Biochemist: An arginine on a loop of our target, a DUF4258 domain-containing protein, meets all three CDRs of the starting nanobody.

The target sequence is: MLLKRIGYFLIGASISSIGVYFFWQKKNATFDYGMDARTLKTIRIRERVYSNEAKKVMQTSDIDSLKIEKILNFGDVDFGKGKPRQKPCAEYFVTGKKELENVSLYISRCDSTSTIQKIMIQ

The starting nanobody is: QVQLVQSGGGLVQAGGSLRLSCAASVRTFSDYAVGWYRQAPGKQRELVADIYGNGSTKYADSGKGRFTISRDNAKNTVYLQMNRLKPEDTAVYYCHAERLDDPDNEAWGQGTQVTVSS

How do they fit together?

Structural biologist: Every structure and binding outcome we discuss is computed by prediction, and none is measured. Numbering sequentially along each chain, with no antibody scheme, that arginine is Arg85. It forms salt bridges with the binder's Asp50 and Glu98, and hydrogen bonds with its Ala33 and His96. Nearby, the target's Phe79 and Pro84 lie against binder Tyr52 and Leu100, while Arg38, on a target helix, pairs with binder Asp101.

Biochemist: So if I introduce Y52L, does binding go down?

Structural biologist: Yes, it is predicted to drop sharply. Tyr52 in CDR2 rests against the target's Phe79 and Pro84, and with leucine there is no reliable bound arrangement. A broad aromatic ring probably covers those two rings in a way a branched side chain cannot.

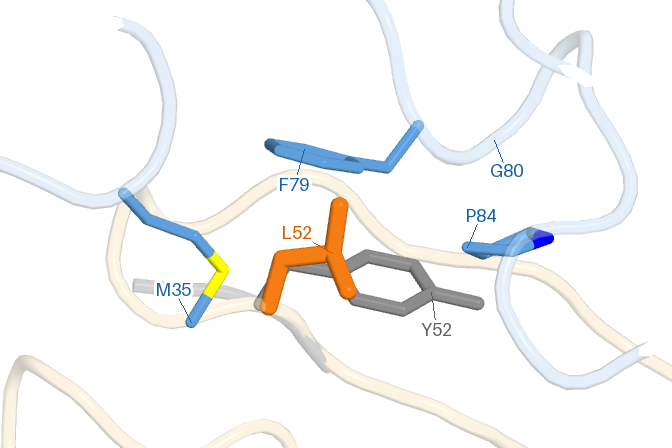
Y52L laid onto the earlier design's pose, with the old side chain gray, the new one orange, and target Met35, Phe79, Gly80 and Pro84 blue. Dashes in these pictures mark polar contacts in a single prediction; the description keeps to bonds found in a majority of the models.

Biochemist: Would the D50T variant bind less well than the starting design?

Structural biologist: Yes, far less well in the prediction. Asp50 in CDR2 makes a salt bridge with target Arg85, and the threonine variant cannot be placed on the target with confidence. Threonine is uncharged, which suggests that the charge pair helps anchor the complex.

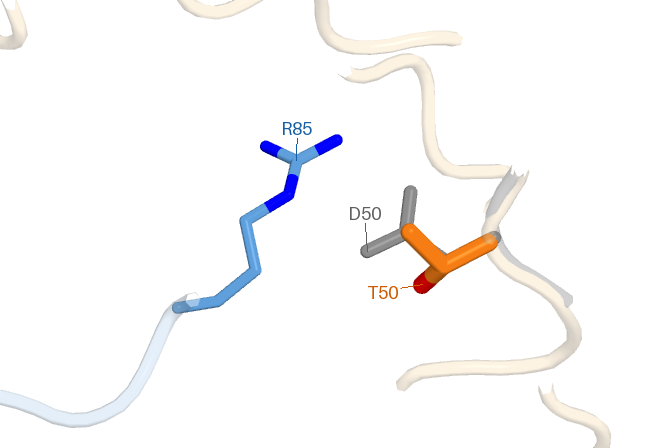
D50T laid onto the earlier design's pose, beside target Arg85.

Biochemist: Predict the effect of L100I on complex formation.

Structural biologist: It is predicted to be disfavoured. Leu100 in CDR3 contacts target Phe79 and Pro84, and its backbone hydrogen-bonds to Arg109. Isoleucine meets target Tyr92 instead, and binder Glu98 loses its packing against Arg85. The isomers are equal in size, so branching nearer the backbone is the likely problem.

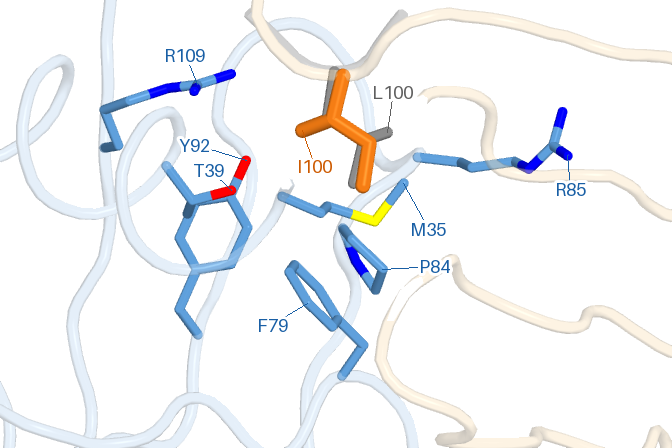
L100I with target Phe79, Pro84, Arg85, Tyr92 and Arg109.

Biochemist: Good or bad for binding: N54I?

Structural biologist: Bad, as modelled. Asn54 in CDR2 touches target Asp36 and Phe79, hydrogen-bonding to Asp36 and the Val77 backbone. Isoleucine only leans on target Asp32. Its side chain cannot make hydrogen bonds, which may explain the loss.

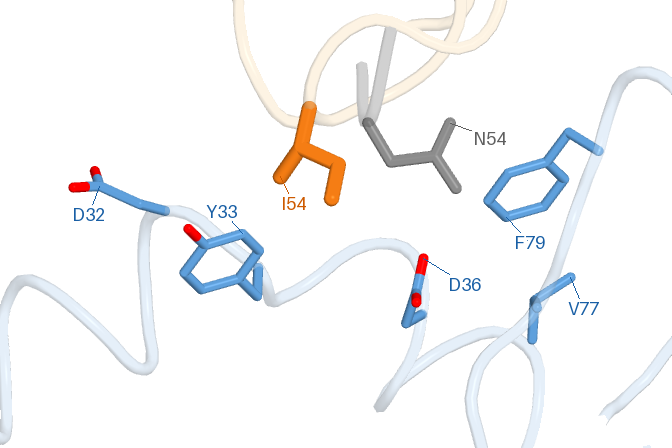
N54I among target Asp32, Tyr33, Asp36, Val77 and Phe79.

Biochemist: If I introduce R99D, does binding go down?

Structural biologist: No, predicted binding goes up. Arg99 in CDR3 holds a positive charge near target Arg38, and aspartate turns that likely repulsion into a salt bridge. The binder's Asp31 also gains a backbone hydrogen bond to Arg38, and its Asp101 a salt bridge with Arg109, although Glu98 packs less against Arg85. This variant becomes the incumbent, the design that substitutions now build on.

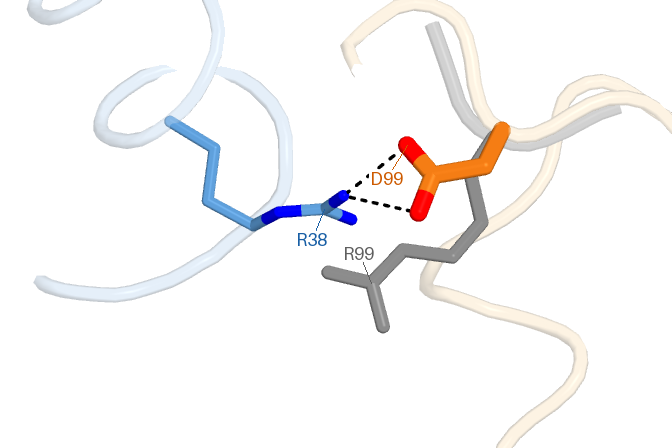
R99D next to target Arg38.

Biochemist: Would the G53K variant bind less well than the incumbent?

Structural biologist: Yes, it is expected to bind much less well. Gly53 in CDR2 only grazes target Met35. Lysine reaches Met35, Phe79 and Thr39, but brings a positive charge close to Arg38. The binder shifts, its Asp31 loses its bonds to Arg38, and its Asn54 loses the hydrogen bond to Asp36. The new contacts apparently cannot pay for that disruption.

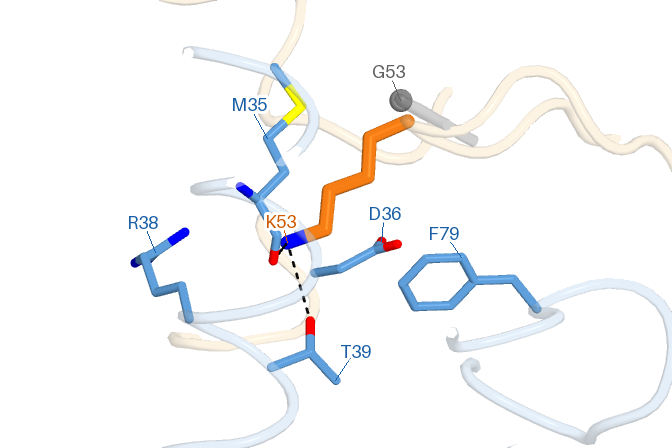
G53K with target Met35, Asp36, Arg38, Thr39 and Phe79.

Biochemist: What do you predict Y52I does to complex formation?

Structural biologist: It is predicted to be strongly disfavoured. In the incumbent, Tyr52 covers target Met35 as well as Phe79 and Pro84. Isoleucine, like leucine, yields no convincing complex, so hydrophobicity alone seems insufficient here.

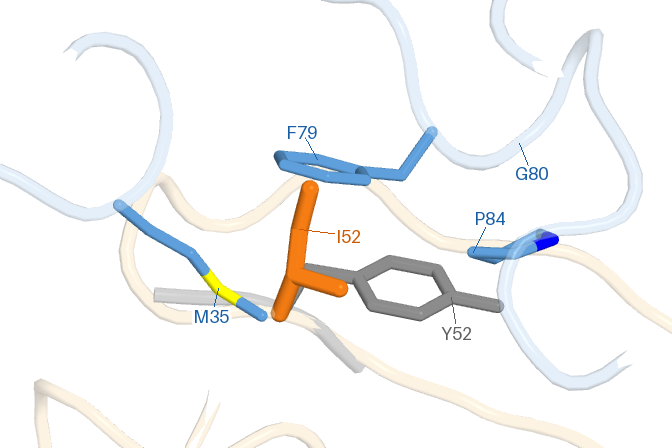
Y52I laid onto the earlier design's pose, with target Met35, Phe79, Gly80 and Pro84.

Biochemist: Is N54D good or bad for binding?

Structural biologist: Bad, by the prediction. Aspartate trades asparagine's hydrogen bonds to target Asp36 and Val77 for one to the Phe79 backbone, and sits near the like-charged Asp78. Contacts appear with target Gly80 and Thr39, but Arg38 loses its salt bridge to binder Asp101 and its hydrogen bond to the Asp31 backbone. Those losses may outweigh the gains.

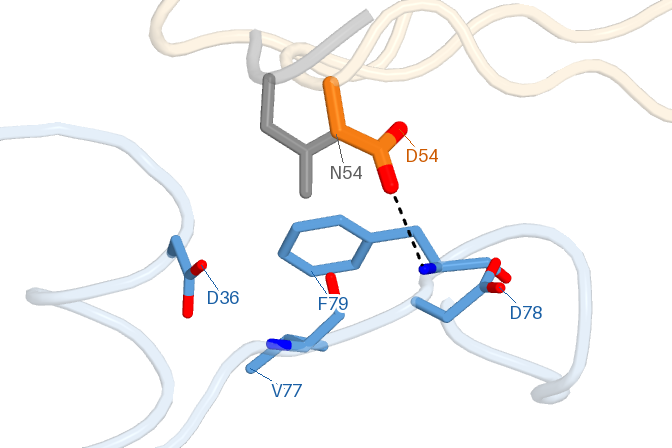
N54D with target Asp36, Val77, Asp78 and Phe79.

Biochemist: And if I introduce D31W, does binding fall?

Structural biologist: No, it is computed to rise. Asp31 in CDR1 holds target Arg38 through a salt bridge and a backbone hydrogen bond, whereas tryptophan packs against it. Aromatic faces suit arginine, and binder Asp99 and Asp101 already supply negative charge there, so this acid may be dispensable. Asp101 also gains packing and hydrogen bonds with target Thr39. The incumbent is now D31W/R99D.

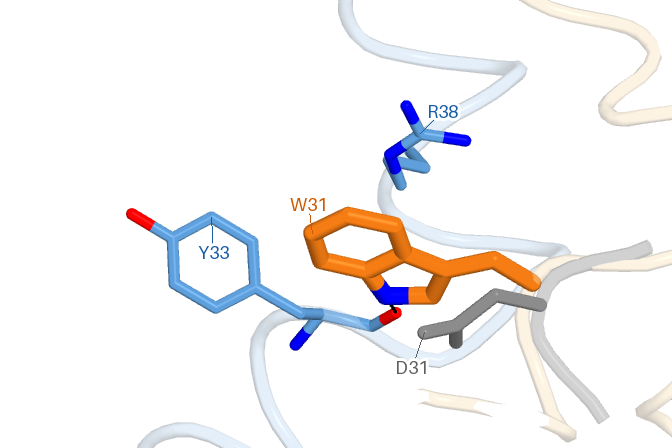
D31W beside target Tyr33 and Arg38.

Biochemist: Would N54D, on this background, bind less well than the incumbent?

Structural biologist: No, this time it is predicted to bind better. Asp54 again gives up target Asp36 and Val77 for the Phe79 backbone, still near Asp78. Binder Tyr52 and Ser56 again engage Gly80, and Ala33 now packs against Arg85, while some packing on target Met35 goes. Binder Asp101, however, keeps its salt bridge with Arg38. The backgrounds differ only at position 31, so tryptophan plausibly lets CDR2 adjust without loosening the hold on Arg38. We carry D31W/N54D/R99D forward.

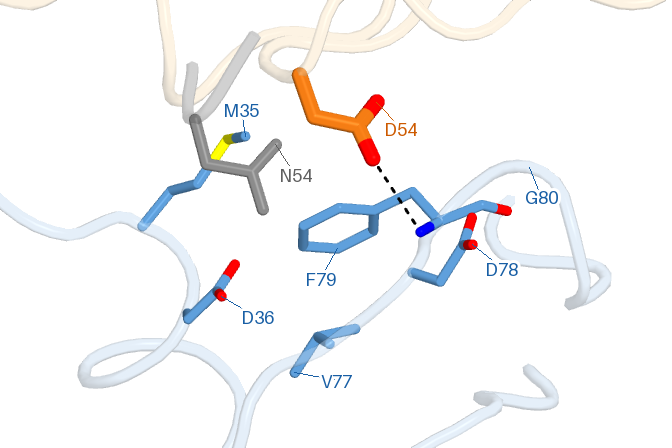
N54D with target Met35, Asp36, Val77, Asp78, Phe79 and Gly80.

Biochemist: Predict how S56V affects complex formation.

Structural biologist: The prediction disfavours it. Ser56 in CDR2 hydrogen-bonds to the backbone of target Gly80, which valine scarcely reaches. Binder Tyr52 also leaves Gly80, Asp54 loses its bond to the Phe79 backbone, and Asp50 packs less against Arg85. The small hydroxyl seems to help seat the whole loop.

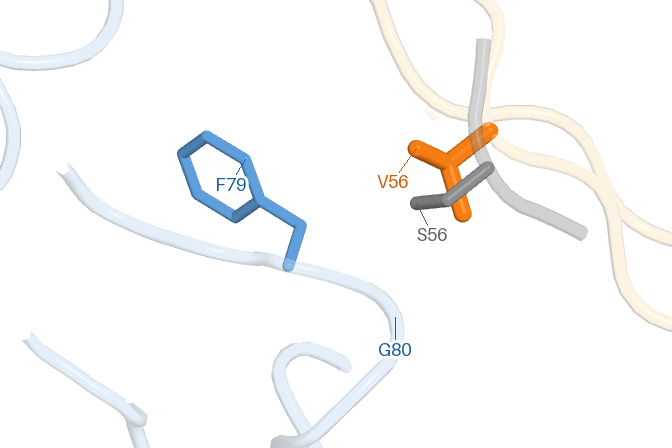
S56V near target Phe79 and Gly80.

Biochemist: Good or bad for binding: W31Y?

Structural biologist: Neither, since predicted binding is about the same. Tyrosine lies against target Arg38 as tryptophan does, and also touches Met35. Either aromatic ring appears to serve, and the incumbent keeps Trp31.

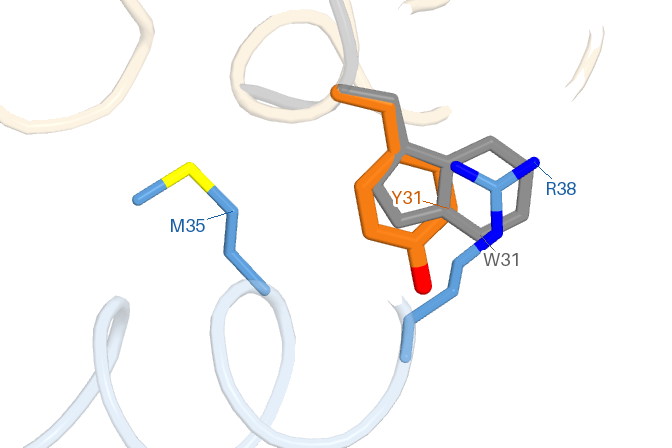
W31Y with the old binder laid onto the new pose, beside target Met35 and Arg38.

Biochemist: So if I introduce E98L, does binding go down?

Structural biologist: Yes, modelled binding drops. Glu98 in CDR3 forms salt bridges with target Arg85 and Lys87. Leucine still touches Arg85 but cannot pair with either charge. New contacts from binder Tyr37 to Arg85 and from binder Lys58 to Gly80 apparently do not make up for that.

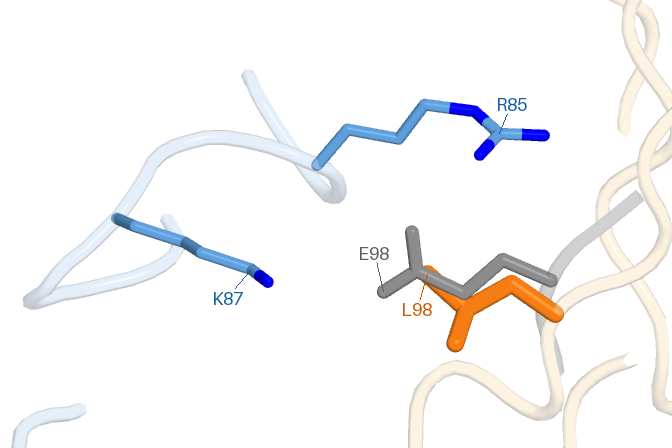
E98L with target Arg85 and Lys87.

Biochemist: Would the G53E variant bind less well than the incumbent?

Structural biologist: Yes, less well, as computed. Where glycine just brushes target Met35, glutamate lies against Phe79, and binder His96 loses its backbone hydrogen bond to Arg85. Long side chains of either charge fare worse, so limited room or glycine's backbone freedom may be what matters.

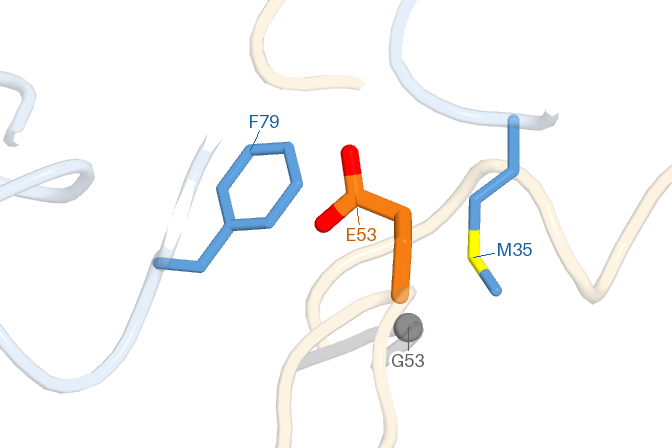
G53E with target Met35 and Phe79.

Biochemist: What is the prediction for complex formation with E98Y?

Structural biologist: It is predicted to be heavily disfavoured. Tyrosine contacts target Arg85 and Lys87 without glutamate's salt bridges. Binder Lys58 gains contact with Gly80, while Asp101 loses its hydrogen bond to the Thr39 backbone. Lost charge probably hurts again, though the contacts do not clearly explain why tyrosine costs more than leucine.

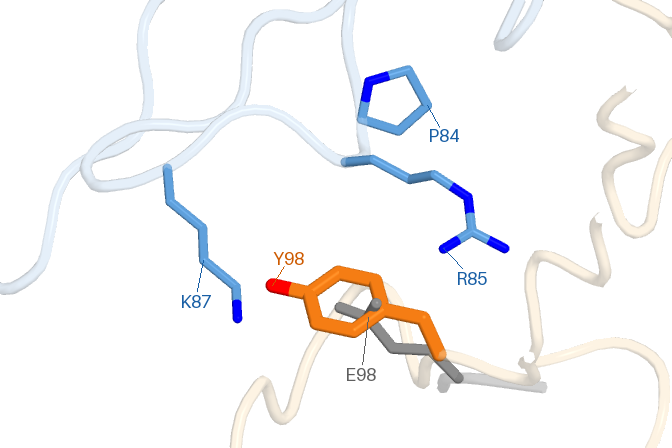
E98Y with target Pro84, Arg85 and Lys87.

Biochemist: W31G: good or bad for binding?

Structural biologist: Bad, according to the prediction. Trp31 rests on target Arg38, whereas glycine makes no lasting contact with the target. This suggests that the benefit of D31W comes from adding a ring, beyond simply removing an acid.

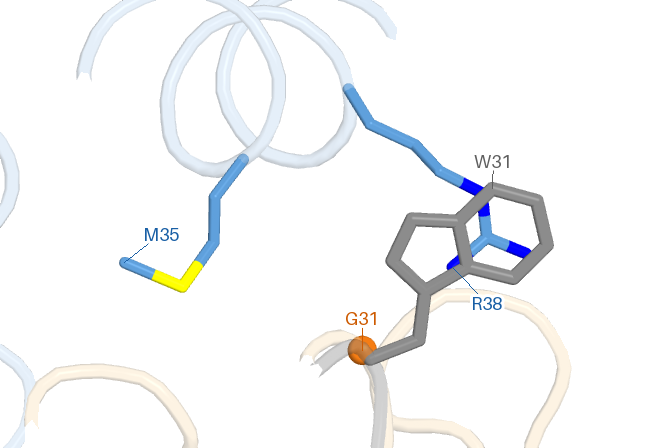
W31G near target Met35 and Arg38.

Biochemist: Which design comes out best overall?

Structural biologist: D31W/N54D/R99D, which is predicted to bind far better than the starting nanobody and has a confidently modelled interface.

Its sequence is: QVQLVQSGGGLVQAGGSLRLSCAASVRTFSWYAVGWYRQAPGKQRELVADIYGDGSTKYADSGKGRFTISRDNAKNTVYLQMNRLKPEDTAVYYCHAEDLDDPDNEAWGQGTQVTVSS

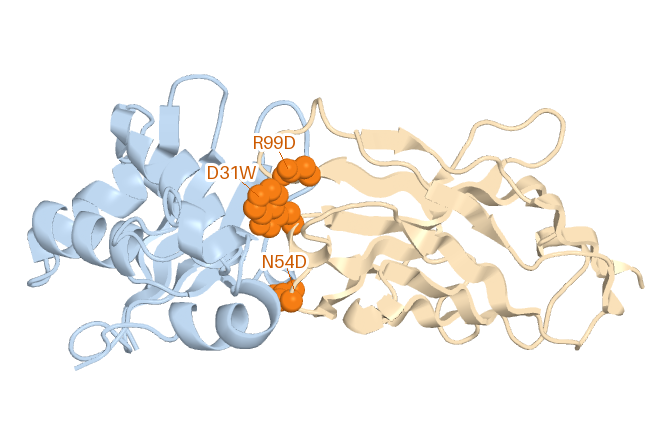
The whole final complex, with the target pale blue, the binder pale orange and the D31W/N54D/R99D side chains as orange spheres.

Biochemist: What does this target want from a binder, then?

Structural biologist: The predictions favour acids facing its basic residues: binder Asp50 and Glu98 at Arg85, with Glu98 also reaching Lys87, and binder Asp99 and Asp101 at Arg38, with Asp101 also reaching Arg109. With those in place, they favour tryptophan or tyrosine at binder position 31, lying against Arg38.

On the target's Phe79 and Pro84, shape seems to count, with the binder's aromatic Tyr52 and its Leu100 preferred. The neighbouring CDR2 positions do best small or polar: glycine at 53, serine at 56 and a hydrogen-bonding residue at 54. Aspartate is favoured there only once Trp31 is present, so a rejected substitution can deserve another look when the background changes.

The predictions argue against positive charge near target Arg38, long side chains at binder position 53, and uncharged replacements for the acids at 50 and 98. They also discourage leucine or isoleucine at 52, isoleucine at 100, and hydrophobic replacements for the hydrogen-bonding residues at 54 and 56.